User: The target is a PaaI family thioesterase from Sphingomonadaceae.

Target sequence: MLTSLIDQACGVAVMSRLGRRLAISTLNLKVDHVRSPEARCSATAWAHCYDATEHRAFVRTEVWDTDPSHLIATAQGVFSINRAVGS

Starting minibinder sequence: NNERVIRNPRPRGGSQVVMTFDFGTGEGSLTTIPEEPPKSEEERRRRDKAFLEMMIEAFEEHIEENPEMAAFVQSFLRSLQRQYEELLAQ

A model of the two together, with the target as the first chain:
Amino acid sequence: MLTSLIDQACGVAVMSRLGRRLAISTLNLKVDHVRSPEARCSATAWAHCYDATEHRAFVRTEVWDTDPSHLIATAQGVFSINRAVGS
Amino acid sequence: NNERVIRNPRPRGGSQVVMTFDFGTGEGSLTTIPEEPPKSEEERRRRDKAFLEMMIEAFEEHIEENPEMAAFVQSFLRSLQRQYEELLAQ
């Protein structure tokens, strides 16, 4: 559930950094659960692709339920970058 | 102390991404916060249009390739489509 949200946010962050559609695959996603959610109505994932090479992208993520000061999870992801189909 | 030294400049493209999912309504939203603010309104519109077009296509393709995730992914696609429609209406 949170992992799906985190994975989606990471994918968007990678494409935002690269400025084009690319086929990406998750190589590694380490999720650390920080707190139990206080509000079960929503979750917010903040993601930032902080580095990329020709074949790898690296993303950090923070997740909160109510506001950024109530962190419920963090994640670190490594993604494979493949050439987009449809050139 | 924390000095701001740029030893190894990296390409600074992209944005911070914020995605919210409401488990009660099934509604999603997706926004971005650019690392470099646009220098003009024309540049902002151009960047936003290109980004939204790219992401809409990516999410449509993702839904086709992963039908088990379709409802979850569509919640964010609707957010992107609304932003795109608003941009075009300006």

All structures and binding outcomes here are computed predictions, not measurements.

If F51A+E61W goes into the binder, is the complex more or less stable?

Expert: Less stable, by prediction, so the starting design remains the parent. Binder F51 rests against target S16, a contact alanine loses, while W61 gives up a salt bridge to target R21. Binder M54 also leaves that arginine. Either mutation could be responsible.

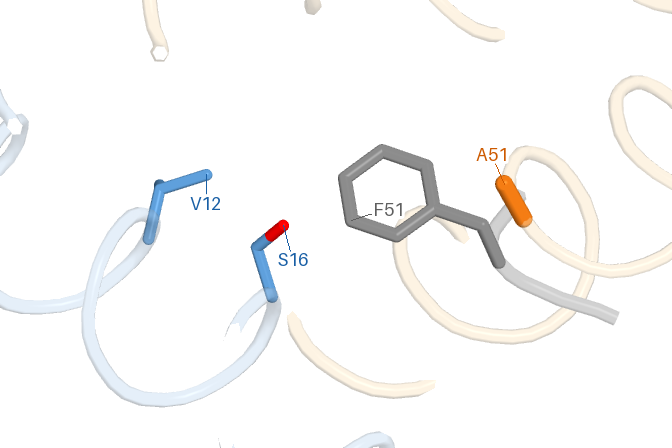
F51A beside target V12 and S16, with the old side chain gray, the new one orange and target residues blue. Here and below, any dashes link polar atoms that lie close in one sampled model; the discussion ignores those that don't recur across predictions.

User: Is G24Y+F76L likely to gain or lose affinity?

Expert: It is predicted to lose affinity. Binder Y24 reaches target R40, but L76, in the second helix, loses the phenylalanine's contact with target L5. That hydrophobic packing may be worth more than the new loop contact.

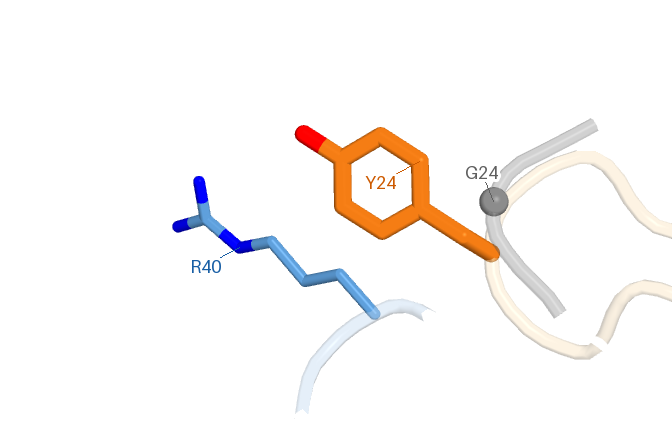
G24Y with target R40.

User: Is F21Y+D22N+H62Y a poorer binder than the parent?

Expert: No, it is predicted to bind better, and becomes the parent. Binder Y62, in the first helix, keeps a hydrogen bond to target Q8 and now also packs against it. Binder Y21 retains its backbone bond to target A43, and N22 stays peripheral. The added packing is a plausible cause, though no candidate isolates it.

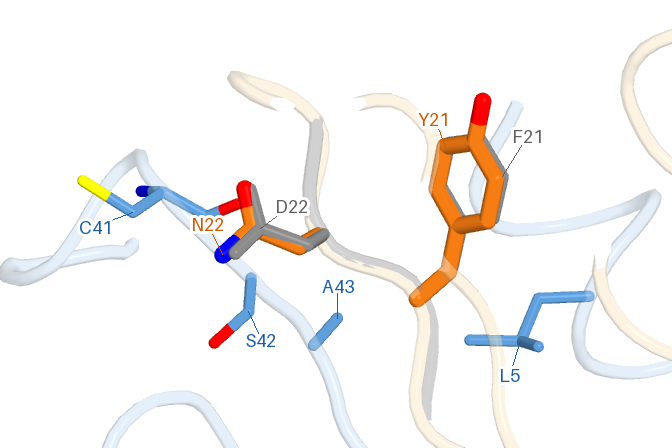
F21Y+D22N with target L5, C41, S42 and A43.

User: Does G14L+E61Q reduce the binder's hold on the target?

Expert: Yes, the modelled hold is reduced. Binder L14 takes over the loop's backbone bond to target S16 from its neighbour, and Q61 trades the salt bridge with target R21 for a hydrogen bond. Losing either glycine's flexibility or the charge could matter.

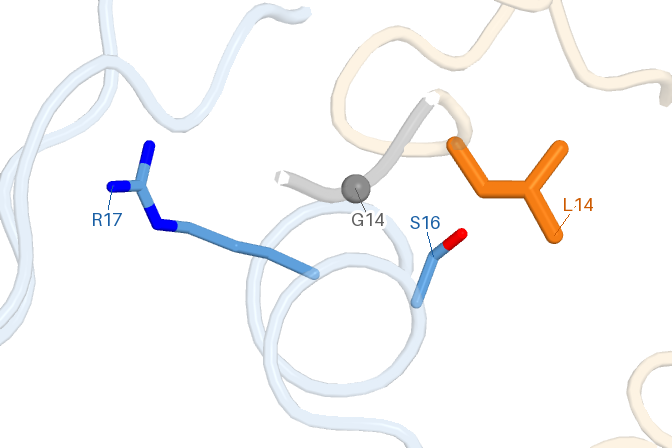
G14L with target S16 and R17.

User: Would V17T+F59Y make the complex more or less stable?

Expert: Less stable, in the prediction. Binder T17, on the first strand, still sits against target V12 and A13 and adds a hydrogen bond to the latter's backbone. Binder Y59 adds one to target Q8. These bonds may not repay the cost of burying hydroxyls in a nonpolar patch.

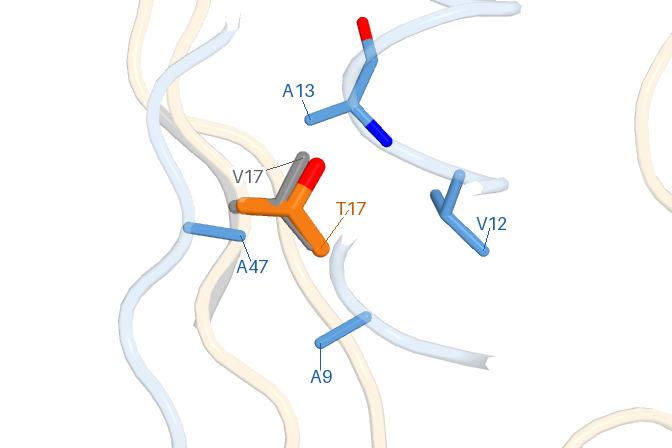
V17T with target A9, V12, A13 and A47.

User: Assess whether S15R+V17Y+V18W gains or loses affinity.

Expert: A large loss is predicted. Binder W18 lies against target T44 and W46, but Y17 loses the backbone pairing with target A47, R15 loses the bond to target S16, and binder Q16 leaves target W46 and H48. The extra bulk probably lifts this end of the strand.

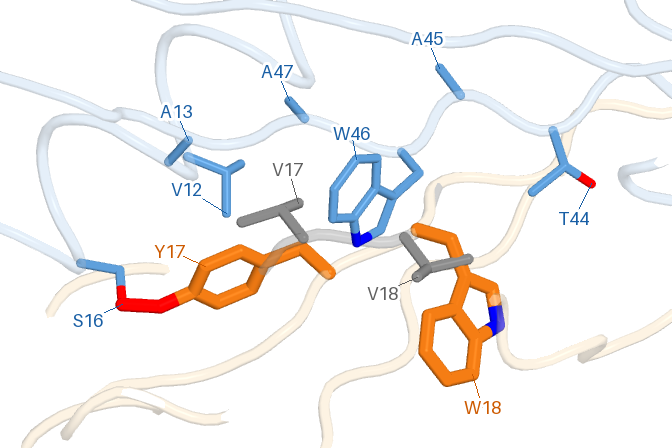
V17Y+V18W with target V12, A13, S16, T44, A45, W46 and A47.

User: Does E57K+E61R bind more poorly than the parent?

Expert: No, predicted binding is equivalent, and the parent stays. Both binder glutamates form salt bridges with target R21. Afterwards K57 only grazes it and R61 puts a positive charge nearby, which suggests these bridges contribute little.

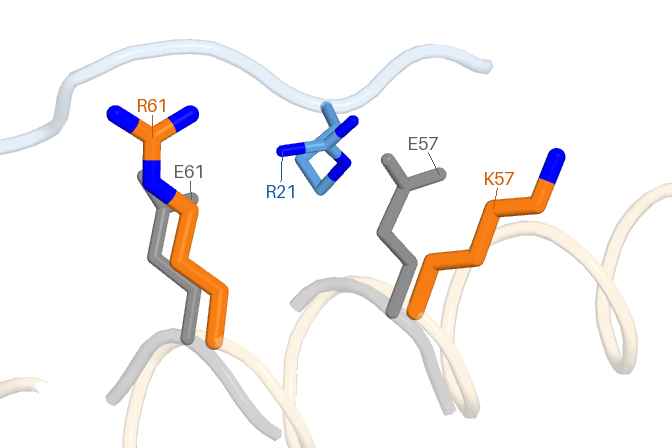
E57K+E61R with target R21.

User: Does V17W+A58V+V73Q loosen the binder's hold?

Expert: Yes, the computed hold is far weaker. Binder W17 keeps its backbone pairing and reaches target S16, V58 retains alanine's contacts, and Q73 bonds to target Q8. However, binder F51 comes off target V12, and binder M54 off target M15. The large indole may crowd the first helix away.

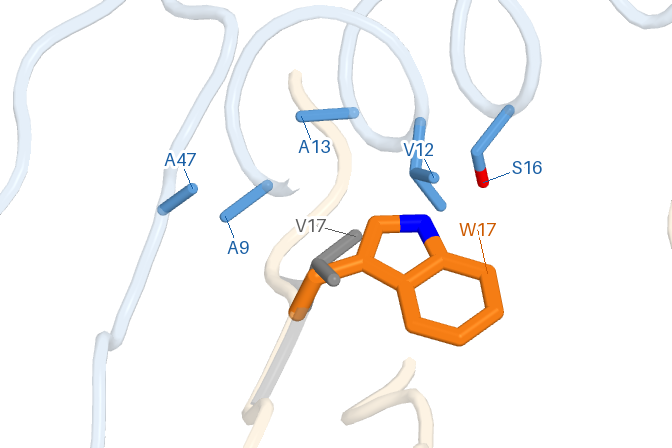
V17W with target A9, V12, A13, S16 and A47.

User: With G13N+S15G+E61I, is the complex more or less stable?

Expert: About equally stable as modelled, so the parent is kept. Binder N13 stays marginal, G15 adds a backbone bond to target C49, and I61 leans on target R21 without a salt bridge. Again that charge pair looks dispensable.

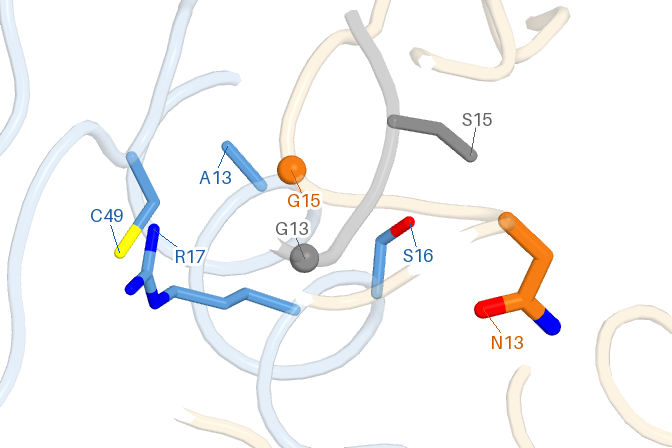
S15G+G13N with target A13, S16, R17 and C49.

User: Is affinity likely to rise or fall with Q16E+V17Y+Y21D?

Expert: It is expected to fall sharply. The pose shifts: binder Y17 pairs with target A45 instead of A47, and E16 loses the hydrogen bond to target W46. Binder D21 and F23 no longer pair with target A43 and C41. The strand seems to slip out of register, perhaps because of the bulky tyrosine, the new charges or both.

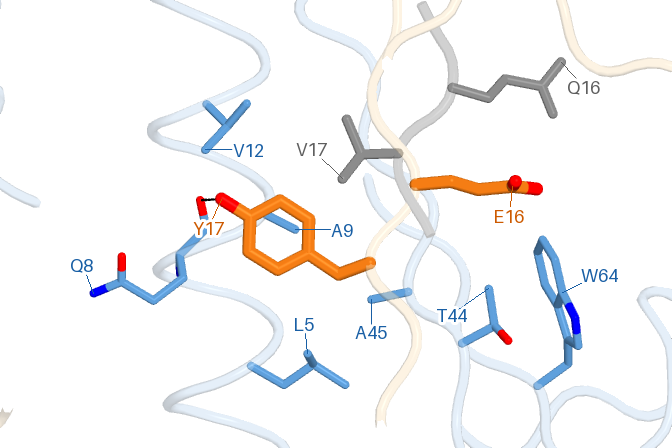
V17Y+Q16E with target L5, Q8, A9, V12, T44, A45 and W64, the old binder overlaid on the new pose.

User: Is R10N+G14M a poorer binder than the parent?

Expert: Yes, it is predicted to be poorer. Binder position 10 has no lasting contact either way, and M14 only brushes target R17. Binder S15 switches its backbone bond from target S16 to C49, and binder E35 loses its bond to target H48. Together with G14L, this hints that the loop prefers glycine here.

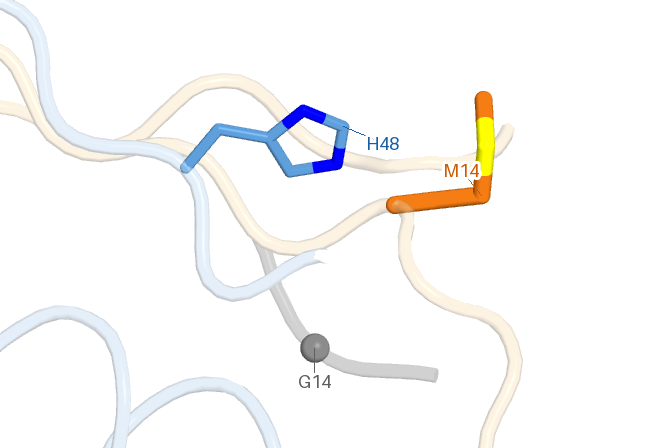
G14M with target H48, the old binder overlaid on the new pose.

User: Does R10E+M54F reduce how well the binder holds on?

Expert: Yes, the predicted hold weakens. Binder E10 stays off the interface, and F54 meets target M15, G19, R20 and R21 just as methionine does. The binder loop's contacts change and its E35 leaves target H48, but no clear cause emerges.

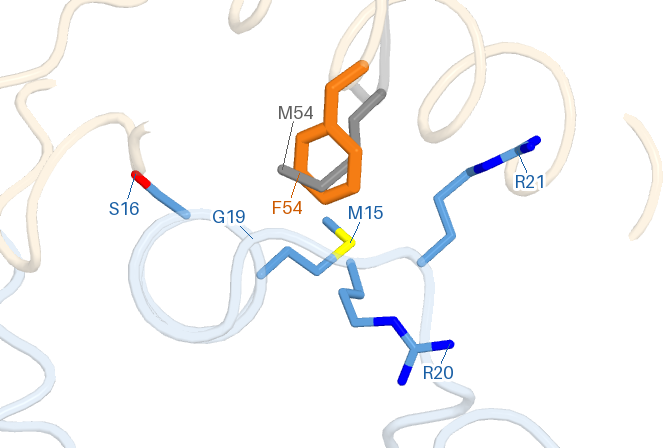
M54F with target M15, S16, G19, R20 and R21.

User: If V18L+M54Q+F72I goes in, how does the complex's stability change?

Expert: It is predicted to drop greatly. Binder Q54 bonds to the backbone of target R21 but loses M15 and G19 there. Binder I72 keeps target M1 while losing S4 and L5. The lost packing along the target helix probably outweighs binder L18's new contacts with target W46 and W64.

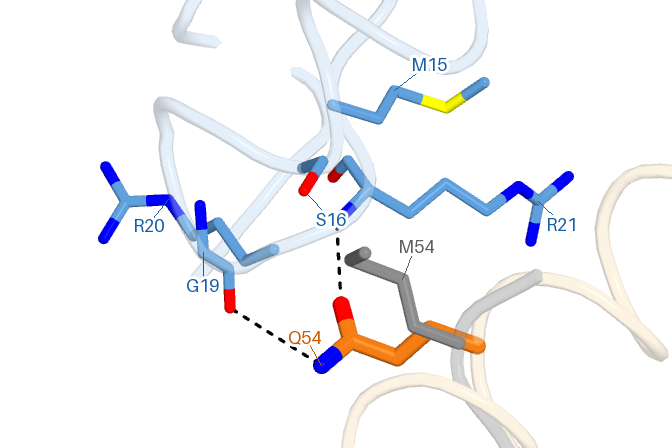
M54Q with target M15, S16, G19, R20 and R21.

User: Is R10V+F72Y likely to gain or lose affinity?

Expert: A loss is expected. Binder V10 makes no lasting contact. Binder Y72 bonds to the backbone of target L5 and still meets S4, but stops packing against target M1 and L5. This hydrophobic spot seems better suited to phenylalanine.

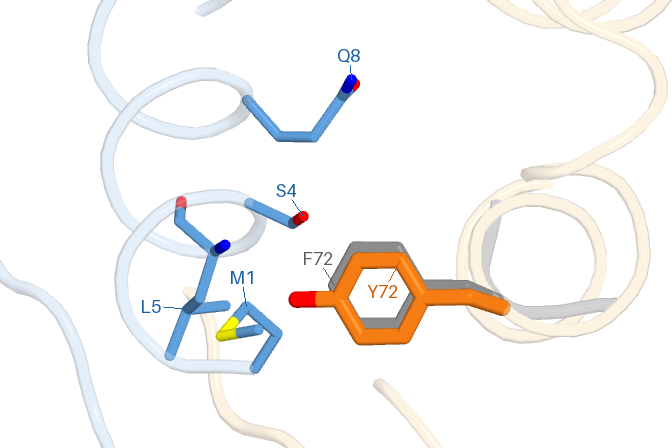
F72Y with target M1, S4, L5 and Q8.

User: Is the V17A+Y62D+M69H candidate poorer than the parent?

Expert: Yes, its computed binding is poorer. Binder D62 loses both the hydrogen bond and the packing with target Q8. Binder A17 keeps valine's partners with less nonpolar surface, while H69 loses only a faint contact with target S4. The first two mutations are the likelier causes.

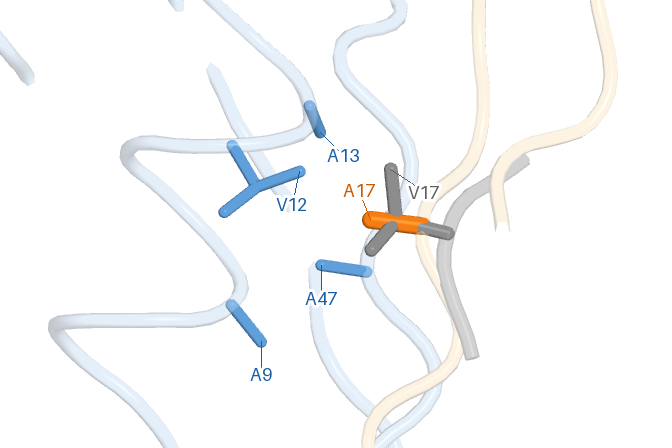
V17A with target A9, V12, A13 and A47.

User: Does S15P+M55Q reduce the binder's hold?

Expert: No, the predicted hold becomes firmer, and this candidate is the new parent. Binder P15 packs against target S16 in place of a backbone bond. Binder G14 gains a backbone bond to target H48, which binder Q16 and E35 release. Binder Q55 keeps target V12 but loses M15. Proline may fix the loop in a useful shape, though its effect cannot be separated from that of M55Q.

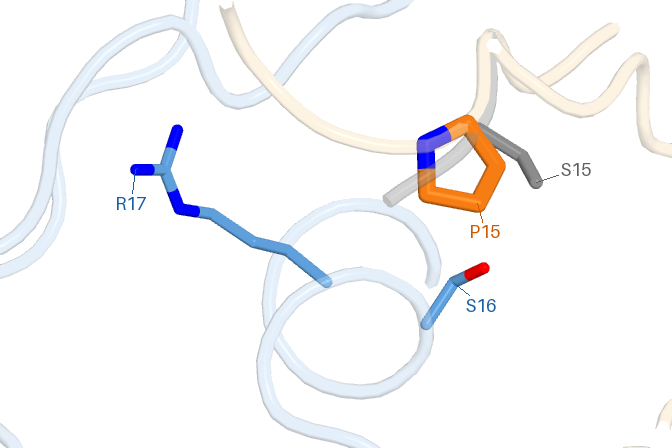
S15P with target S16 and R17.

User: Would L30M+Q55N leave the complex more or less stable?

Expert: Less stable, as modelled. Binder M30 still meets target V12, but the shorter N55 scarcely reaches it, and binder F51 loses target S16. Reach may matter at position 55, although L30M could also contribute.

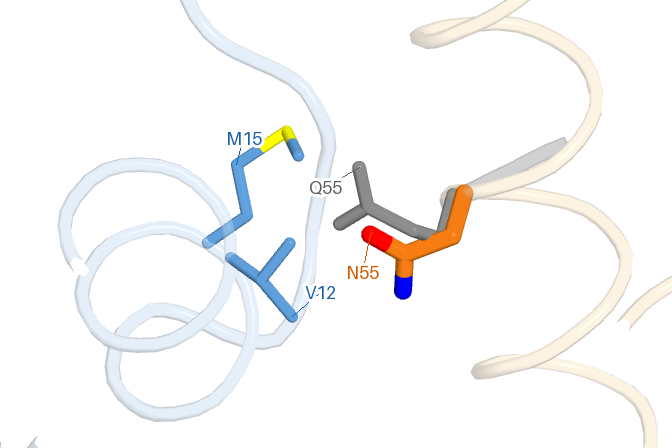
Q55N with target V12 and M15.

User: Assess whether N22L+E57R gains or loses affinity.

Expert: Likely neither; predicted affinity holds, and the parent stays. Binder L22 only skims target C41 and S42, as asparagine does. Binder R57 loses the salt bridge but still lies along target R21, so charge again seems unimportant there.

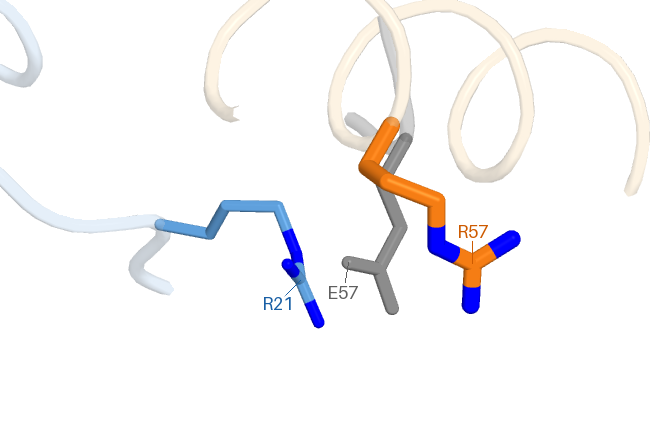
E57R with target R21.

User: Which design is best overall?

Expert: The one carrying S15P+F21Y+D22N+M55Q+H62Y. It is predicted to bind far better than the starting design, with a confidently modelled interface.

Final sequence: NNERVIRNPRPRGGPQVVMTYNFGTGEGSLTTIPEEPPKSEEERRRRDKAFLEMQIEAFEEYIEENPEMAAFVQSFLRSLQRQYEELLAQ

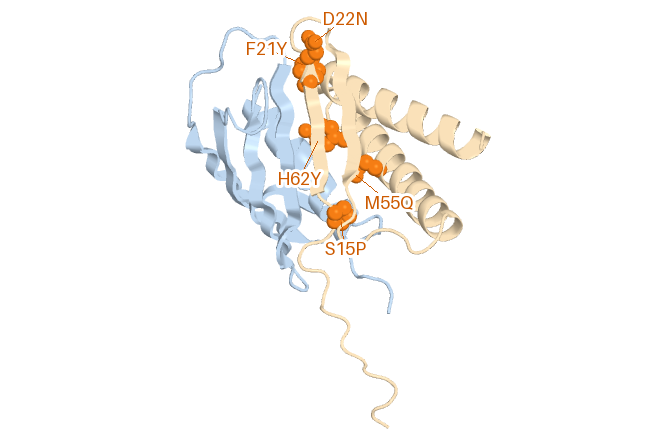
The final complex, with the target pale blue, the binder pale orange and side chains that differ from the start as orange spheres.

User: What does this target want from a binder?

Expert: The predictions favor a strand held in register, with binder V17, M19, Y21 and F23 pairing through their backbones with target A47, A45, A43 and C41. Valine appears to fit binder position 17 best: candidates with alanine or threonine fare worse, and those with aromatics far worse. In the preceding loop, the favored design has G14 and P15.

Along the target helix, the predictions favor mostly hydrophobic cover. Binder F72 and F76 cover target L5, binder L30, F51 and F59 surround target V12, joined by the polar but long Q55, and binder M54 meets target M15. Binder Y62 offers target Q8 both a ring and a hydrogen bond.

Binder positions 22, 57 and 61 look tolerant, and salt bridges to target R21 seem optional. The changes to avoid appear to be bulk at binder positions 14 and 17, and shrinking the interface phenylalanines in the helices or giving them hydroxyls. Since every candidate combines mutations, each of these preferences is an inference.